Substitutions in a minibinder against an Alcaligenaceae head-tail adaptor protein

Target, the head-tail adaptor protein from Alcaligenaceae: MRAGPMNSRIAIQEEITTPDGGGGFVKTWQTVFSVWAHWKHQSMYERLQAMQLQSGVVHRLVVRYRDDITPKHRILYKGNAYQIRAVVNVNELNDKMELQVEEGVPT

Starting minibinder, the initial reference: SLARLIRRELLSREFSSPPEVMEVASDYINEYGLRYDQDVKKRFSKLVDKADAEFDAAGPDEDMINSPEMIRLQRAIIIRVFEAA

This is the structural model for those sequences.
């Protein structure tokens, strides 16, 4: 069996503020674009290490380099929202970058 | 031109997924920048971003996102975007 990569299409969302019609505002998330991502699944070792440090579940995604994704964005994938905690450029050639995201943020 | 080189490469090989199409195009762009012209690399990298946006606008089938049909869609979009520039 061929070992094909898991290729995921993720939505990059930004928070927008809109009037509610009564003099106040509501905040909602709106997709601004989508990108291809490779999900780097946590190993059992990485998950155990996160539990020992009492940190949240953090996923790492590799995407093509671009300068318009920030920690203010979130990700929507298969109905789940993920908060972007860090954007890491993993090499000096600006060809790919890593998004470190945390799942389980309630709406 | 770089657009014609990339078109030739994308039409001459098989892909297993739409992101593989994107990676091959990106590898050629990055190599061209390293060897010849960083400004062309920067411009074509923005065109890849545009191709991503046009892929979304075409309404891809998320249930069959890695199908041969979606591979062909991604390839056609990249070629069109690069040649229109």
């Amino acid at each position: 069996m061929r070992a094909g990569p898991m290729n995921s299409r993720i939505a990059i969302q930004e928070e927008i503020t809109t009037p509610d019609g009564g003099g106040g505002f509501v905040k909602t998330w709106q997709t601004v674009f989508s990108v291809w991502a490779h999900w780097k699944h946590q190993s059992m070792y990485e998950r155990l290490q996160a539990m020992q440090l009492q940190s949240g579940v953090v996923h790492r995604l590799v995407v093509r380099y671009r300068d318009d994704i920030t920690p203010k964005h979130r990700i929507l994938y298969k109905g789940n929202a993920y908060q972007i905690r860090a954007v890491v450029n993993v090499n000096e050639l600006n060809d790919k970058m890593e998004l470190q995201v945390e799942e389980g943020v309630p709406t | 031109s770089l657009a014609r080189l990339i078109r030739r490469e994308l039409l001459s090989r098989e892909f297993s997924s739409p992101p593989e199409v994107m990676e091959v195009a990106s590898d050629y762009i990055n190599e061209y920048g390293l060897r010849y012209d960083q400004d062309v690399k920067k411009r074509f990298s923005k065109l890849v971003d545009k191709a991503d946006a046009e892929f979304d606008a075409a309404g891809p089938d998320e249930d069959m996102i890695n199908s041969p049909e979606m591979i062909r869609l991604q390839r056609a979009i990249i070629i069109r975007v690069f040649e229109a520039a």

All structures and binding effects described here are computed predictions, not measurements.

1. Introducing P18Y is predicted to loosen binding greatly. In the reference, P18 in binder helix 2 rests against target W36. The mutant cannot be placed reliably on the target, so its contacts are unknown, but tyrosine may be a poor replacement for the compact proline ring. P18 stays.

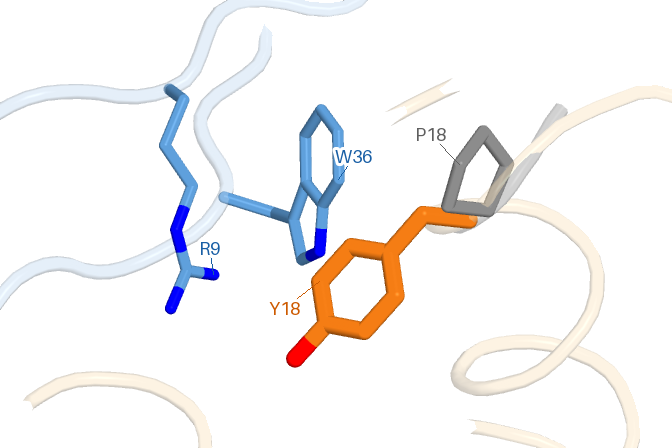
P18Y overlaid on the earlier design's pose, with the old side chain in gray, the new one in orange and target R9 and W36 in blue. Throughout, dashed lines are the polar contacts of just the one model drawn; some don't hold up in repeat predictions, and the text doesn't count them.

2. V48L, when placed in the reference, shifts predicted binding favorably. Both side chains pack from binder helix 3 against target R64, and the longer leucine probably fits better along the arginine's aliphatic stem. Target D95 also gains a contact with binder N30 and a salt bridge with binder K41. This mutant becomes the reference.

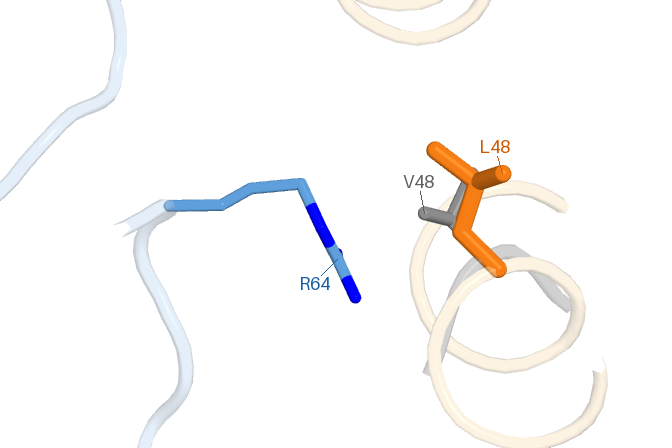
V48L beside target R64.

3. Computed affinity following M22F is essentially unchanged. M22 in binder helix 2 only grazes target W36 and R64, whereas phenylalanine lies against both. The added contact brings no evident benefit, and M22 is retained.

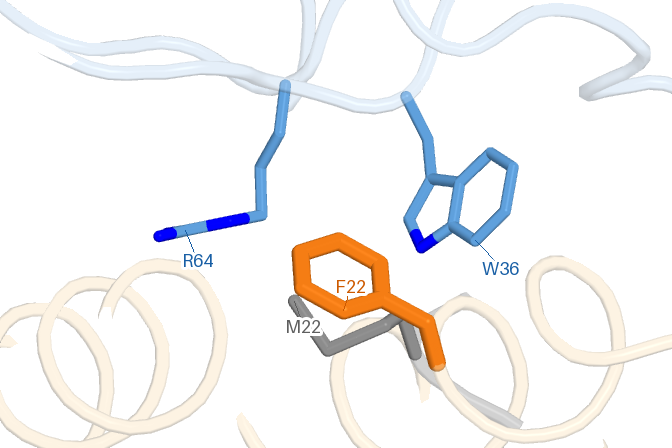
M22F with target W36 and R64.

4. Swapping in D52M is expected to give a much weaker binder. D52 in binder helix 3 forms salt bridges with target R9 and R64, and its backbone hydrogen-bonds to R9. The mutant has no dependable bound model, plausibly because a neutral side chain cannot pair with these arginines. D52 is kept.

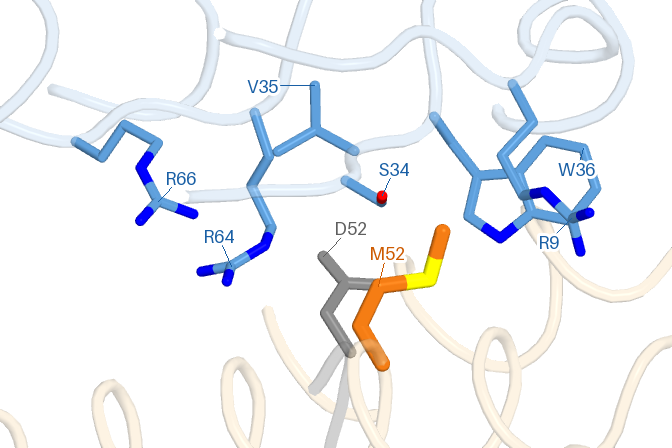
D52M among target R9, W36, R64 and R66.

5. Modelled binding under S45V is severely impaired. S45 in binder helix 3 hydrogen-bonds through its backbone to target R64, while the mutant's position on the target is uncertain. A hydrophobic, β-branched residue may suit neither the helix nor these polar surroundings. The reference stands.

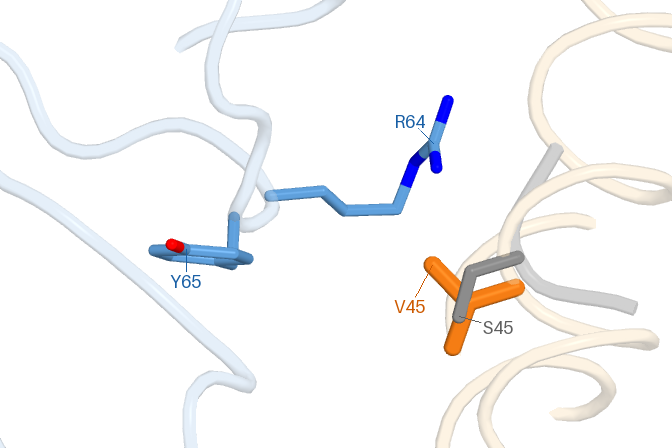
S45V near target R64 and Y65.

6. If we introduce S45D, predicted binding becomes much tighter. Aspartate keeps the backbone hydrogen bond to target R64, and binder L48 now makes one too. Binder M22 settles against target W36, and binder K41 hydrogen-bonds to the backbone of target N94. Although D45 forms no salt bridge, its charge may complement this arginine-rich surface and help seat its neighbors. The substitution is carried forward.

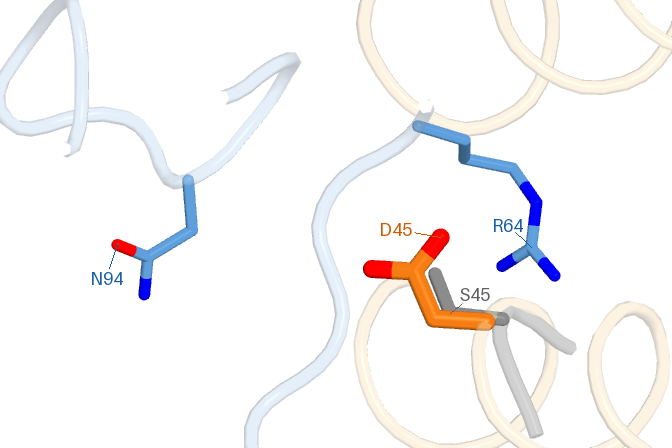
S45D with target R64 and N94.

7. D52E, placed in the new reference, leaves predicted binding about where it was. Binder D52 now pairs with target R9, R64 and R66. Glutamate keeps the links to R9 and R64 and gives up R66, but reaches target V35 and hydrogen-bonds to the W36 backbone. Binder M22 and L48 lose their newly gained interactions. The changes appear to cancel, and D52 remains.

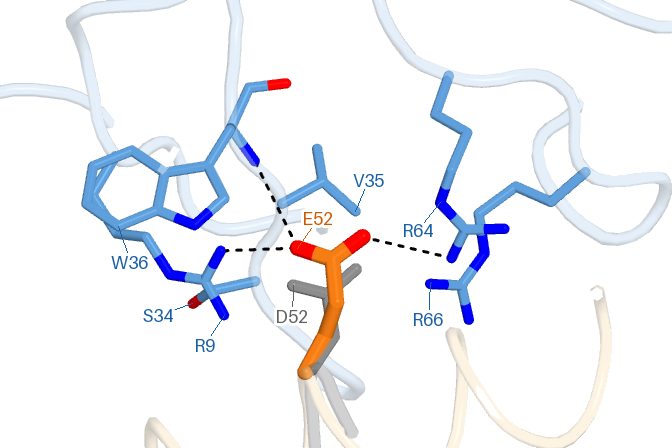
D52E among target R9, V35, W36, R64 and R66.

8. Predicted affinity following E23W turns out much the same. In this reference, E23 in binder helix 2 makes only glancing contact with target P5 and M6. Tryptophan instead lies against target V62, V63 and R64, and binder S26 also meets R64. The extra packing offers no clear advantage, and the substitution is not adopted.

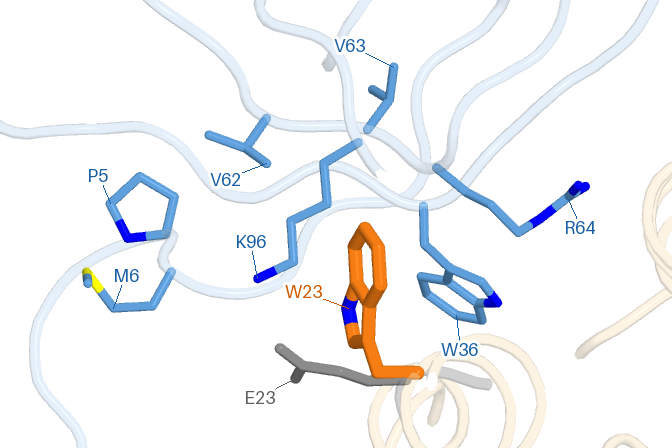
E23W with target P5, M6, V62, V63 and R64.

9. Swapping in P19G yields a stronger predicted binder. P19, early in binder helix 2, presses against target M6 and W36, which glycine scarcely reaches. However, binder S17 in the preceding loop now hydrogen-bonds to the backbone of target M6 and contacts N7, while binder S26 meets target R64. Removing proline's backbone constraint may let this segment settle more favorably. This mutant becomes the reference.

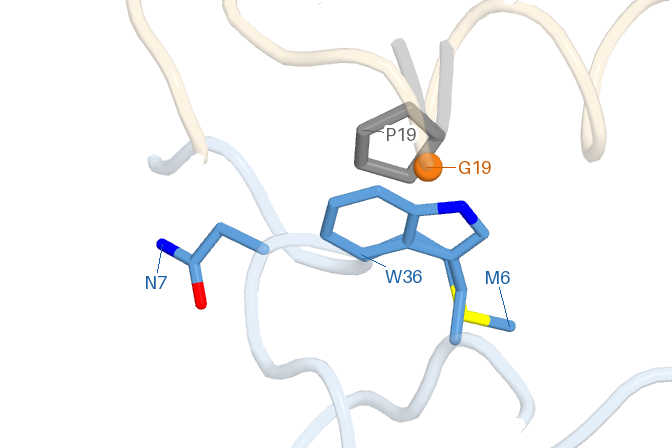
P19G near target M6, N7 and W36.

10. Computed binding under P18V is greatly impaired. Valine still contacts target W36, as proline does, but binder S17 loses its hold on target M6 and N7, and binder M22 no longer packs against W36. Together with P18Y, this suggests that proline sets a local geometry that other hydrophobic residues do not reproduce. P18 is retained.

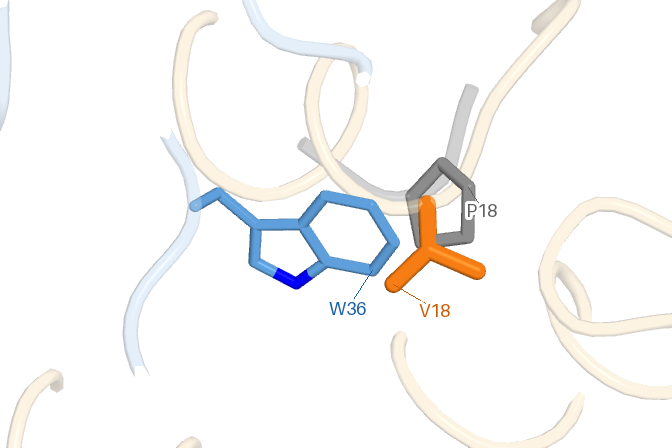
P18V beside target W36.

11. Introducing D52L loosens predicted binding. Leucine touches target V35 but forfeits the interactions with target R9, R64 and R66, and binder M22, L48 and D49 also lose contacts. Target R9 instead pairs with binder E62 and rests against binder I65, which apparently does not make up for the missing carboxylate. The reference is unchanged.

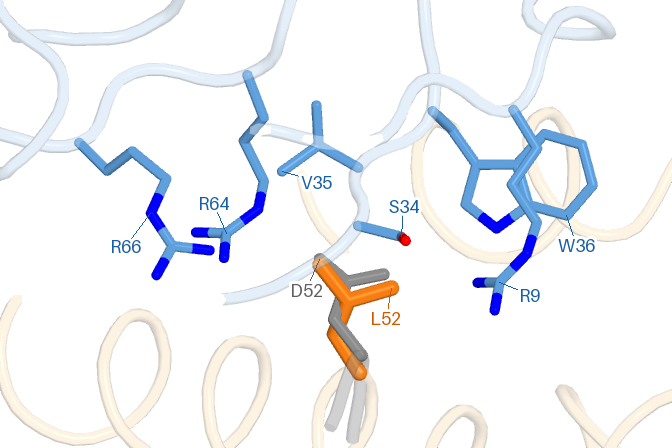
D52L among target R9, V35, R64 and R66.

12. G19M, when placed in the reference, has little effect on modelled binding. Where glycine makes almost no contact, methionine spreads over target N7, W36, A37 and H38. Binder S17 loses its hydrogen bond to target M6, and binder E23 disengages from target M6 and K96. The tie suggests that the gain from P19G reflects removal of proline more than small size. G19 stays.

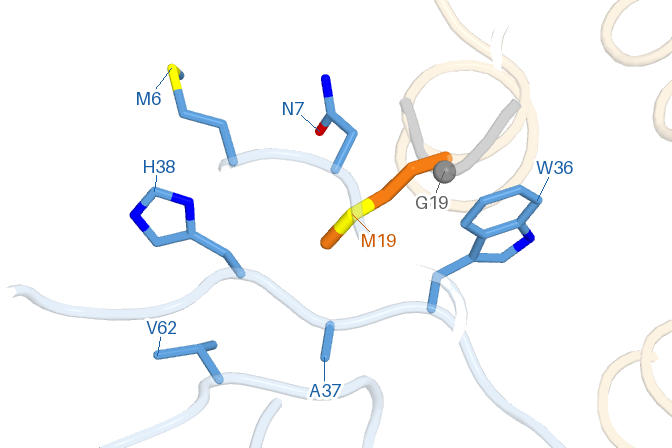
G19M with target N7, W36, A37 and H38.

13. Expected affinity following N30D is about the same. N30 in binder helix 2 lies against target D95. Aspartate keeps that contact and, along with binder D27, forms a salt bridge with target K96. Repulsion from D95 may offset this, as may the loss of binder E23's bridge to K96 and binder D45's hydrogen bond to target R64. N30 is kept.

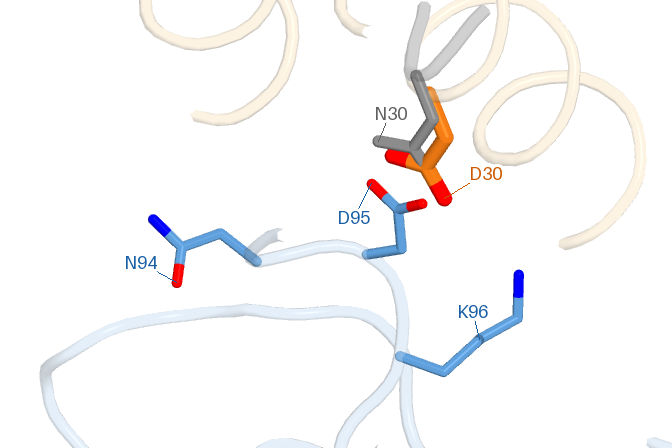
N30D near target N94, D95 and K96.

14. Swapping in E23D is predicted to leave an equally good binder. In the current reference, binder E23 contacts target M6 and K96 and is salt-bridged to the latter. The shorter aspartate preserves the M6 contact and the bridge, and binder D27 also pairs with K96. Side-chain length seems unimportant here, and E23 remains.

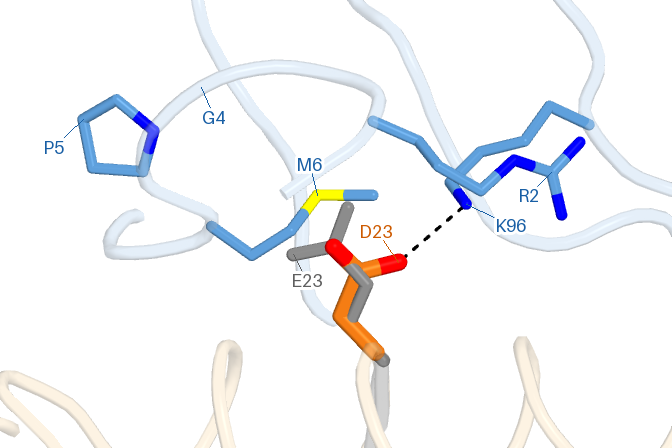
E23D with target P5, M6 and K96.

15. Predicted binding under E23L is preserved. Leucine maintains the contact with target M6 but loses the packing and salt bridge with target K96. That ion pair therefore seems to contribute little net affinity. The substitution is not carried forward.

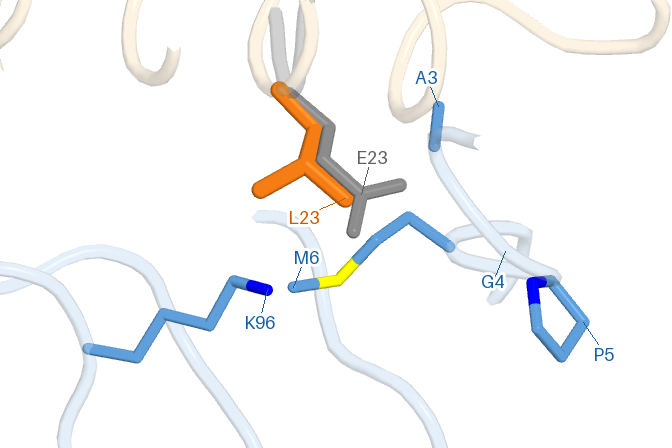
E23L with target P5, M6 and K96.

16. If we introduce S17A, computed binding holds steady. Alanine in this binder loop still touches target N7 but lacks serine's hydrogen bond to the target M6 backbone. Either that bond is dispensable or a new salt bridge between binder D27 and target K96 compensates. S17 is retained.

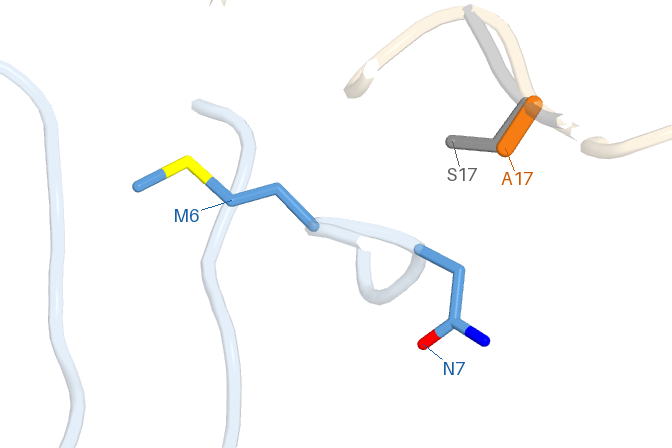
S17A beside target M6 and N7.

17. D52V, when placed in the reference, sharply weakens predicted binding. Aspartate engages target R9, R64 and R66, whereas valine makes no persistent contact. Binder K41 also releases target N94 and D95, and binder S26 leaves R64. New contacts from binder S16, S17 and E20 to target N7 or P5 do not rescue the mutant. As with methionine and leucine, loss of charge is the likely cause, and D52 stays.

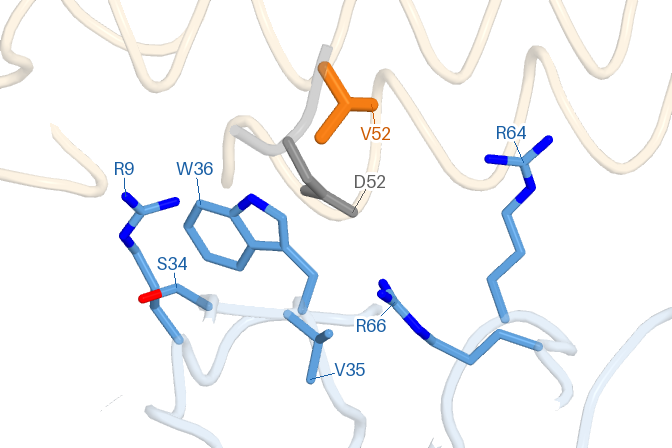
D52V among target R9, V35, R64 and R66.

18. Modelled affinity following D49E turns out lower. D49 in binder helix 3 forms salt bridges with target R64 and R66. Glutamate still touches R66 but makes neither bridge, and it remains near the like charge of target D68. Binder K46, L48 and D52 lose polar links to target D67, R64 and R66, respectively. The extra methylene probably misplaces the carboxylate within this network. D49 is kept.

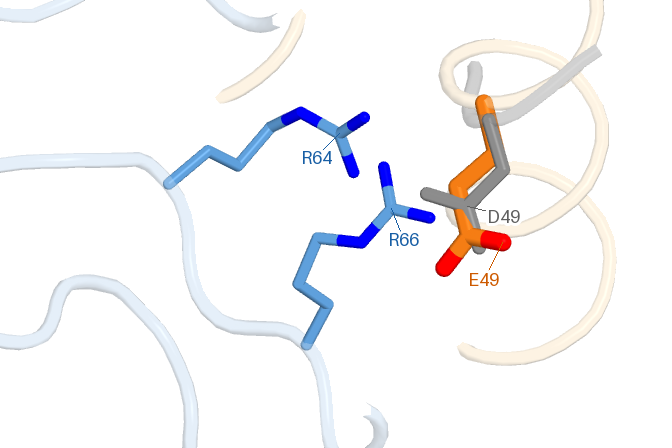
D49E with target R64 and R66.

19. Swapping in Y28R leaves a binder of similar predicted strength. Neither residue at this helix 2 position makes lasting contact with the target, which probably explains the tolerance. Binder D27 gains a salt bridge with target K96 without evident benefit, and the reference stands.

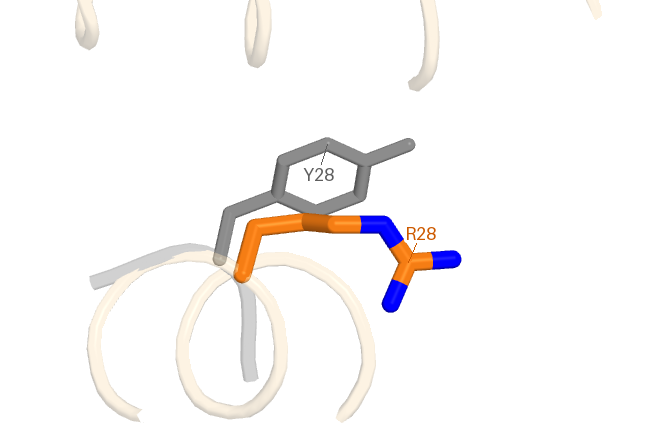
Y28R, with no target residue near enough to be drawn.

The best design overall is V48L+S45D+P19G, which is predicted to bind far more strongly than the starting minibinder: SLARLIRRELLSREFSSPGEVMEVASDYINEYGLRYDQDVKKRFDKLLDKADAEFDAAGPDEDMINSPEMIRLQRAIIIRVFEAA

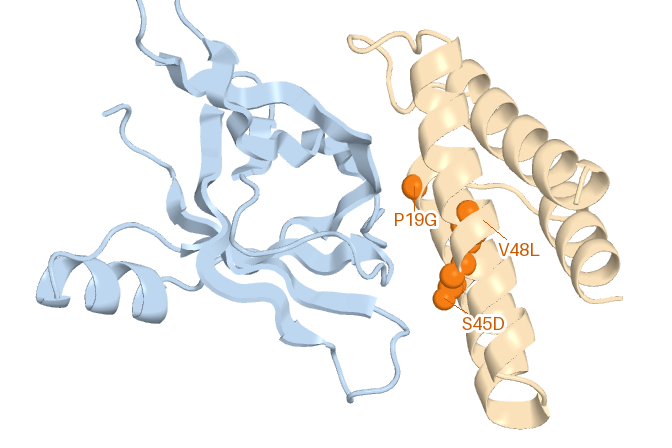
The final complex, with the target in pale blue, the binder in pale orange and the side chains that differ from the start as orange spheres.

The predictions favor a binder that presents an acidic helix 3 to target R9, R64 and R66. Binder position 52 needs a carboxylate of either length, position 49 prefers aspartate to glutamate, and aspartate is the best residue tried at 45. Leucine at 48 suits target R64 better than valine does. Binder D56 also pairs with target R9, and binder K41 and K46 with target D95 and D67, although these positions are not varied.

Around target W36, which binder M22, F55, I65 and Q74 also contact, the models favor proline at binder position 18 and a less constrained residue, glycine or methionine, at 19. Binder positions 17, 22, 23, 28 and 30 tolerate the substitutions tried, but extra aromatic packing or salt bridges to target K96 bring no clear predicted gain. The changes to avoid, according to the predictions, are hydrophobic residues at 52, valine at 45, a longer acid at 49, and tyrosine or valine in place of P18.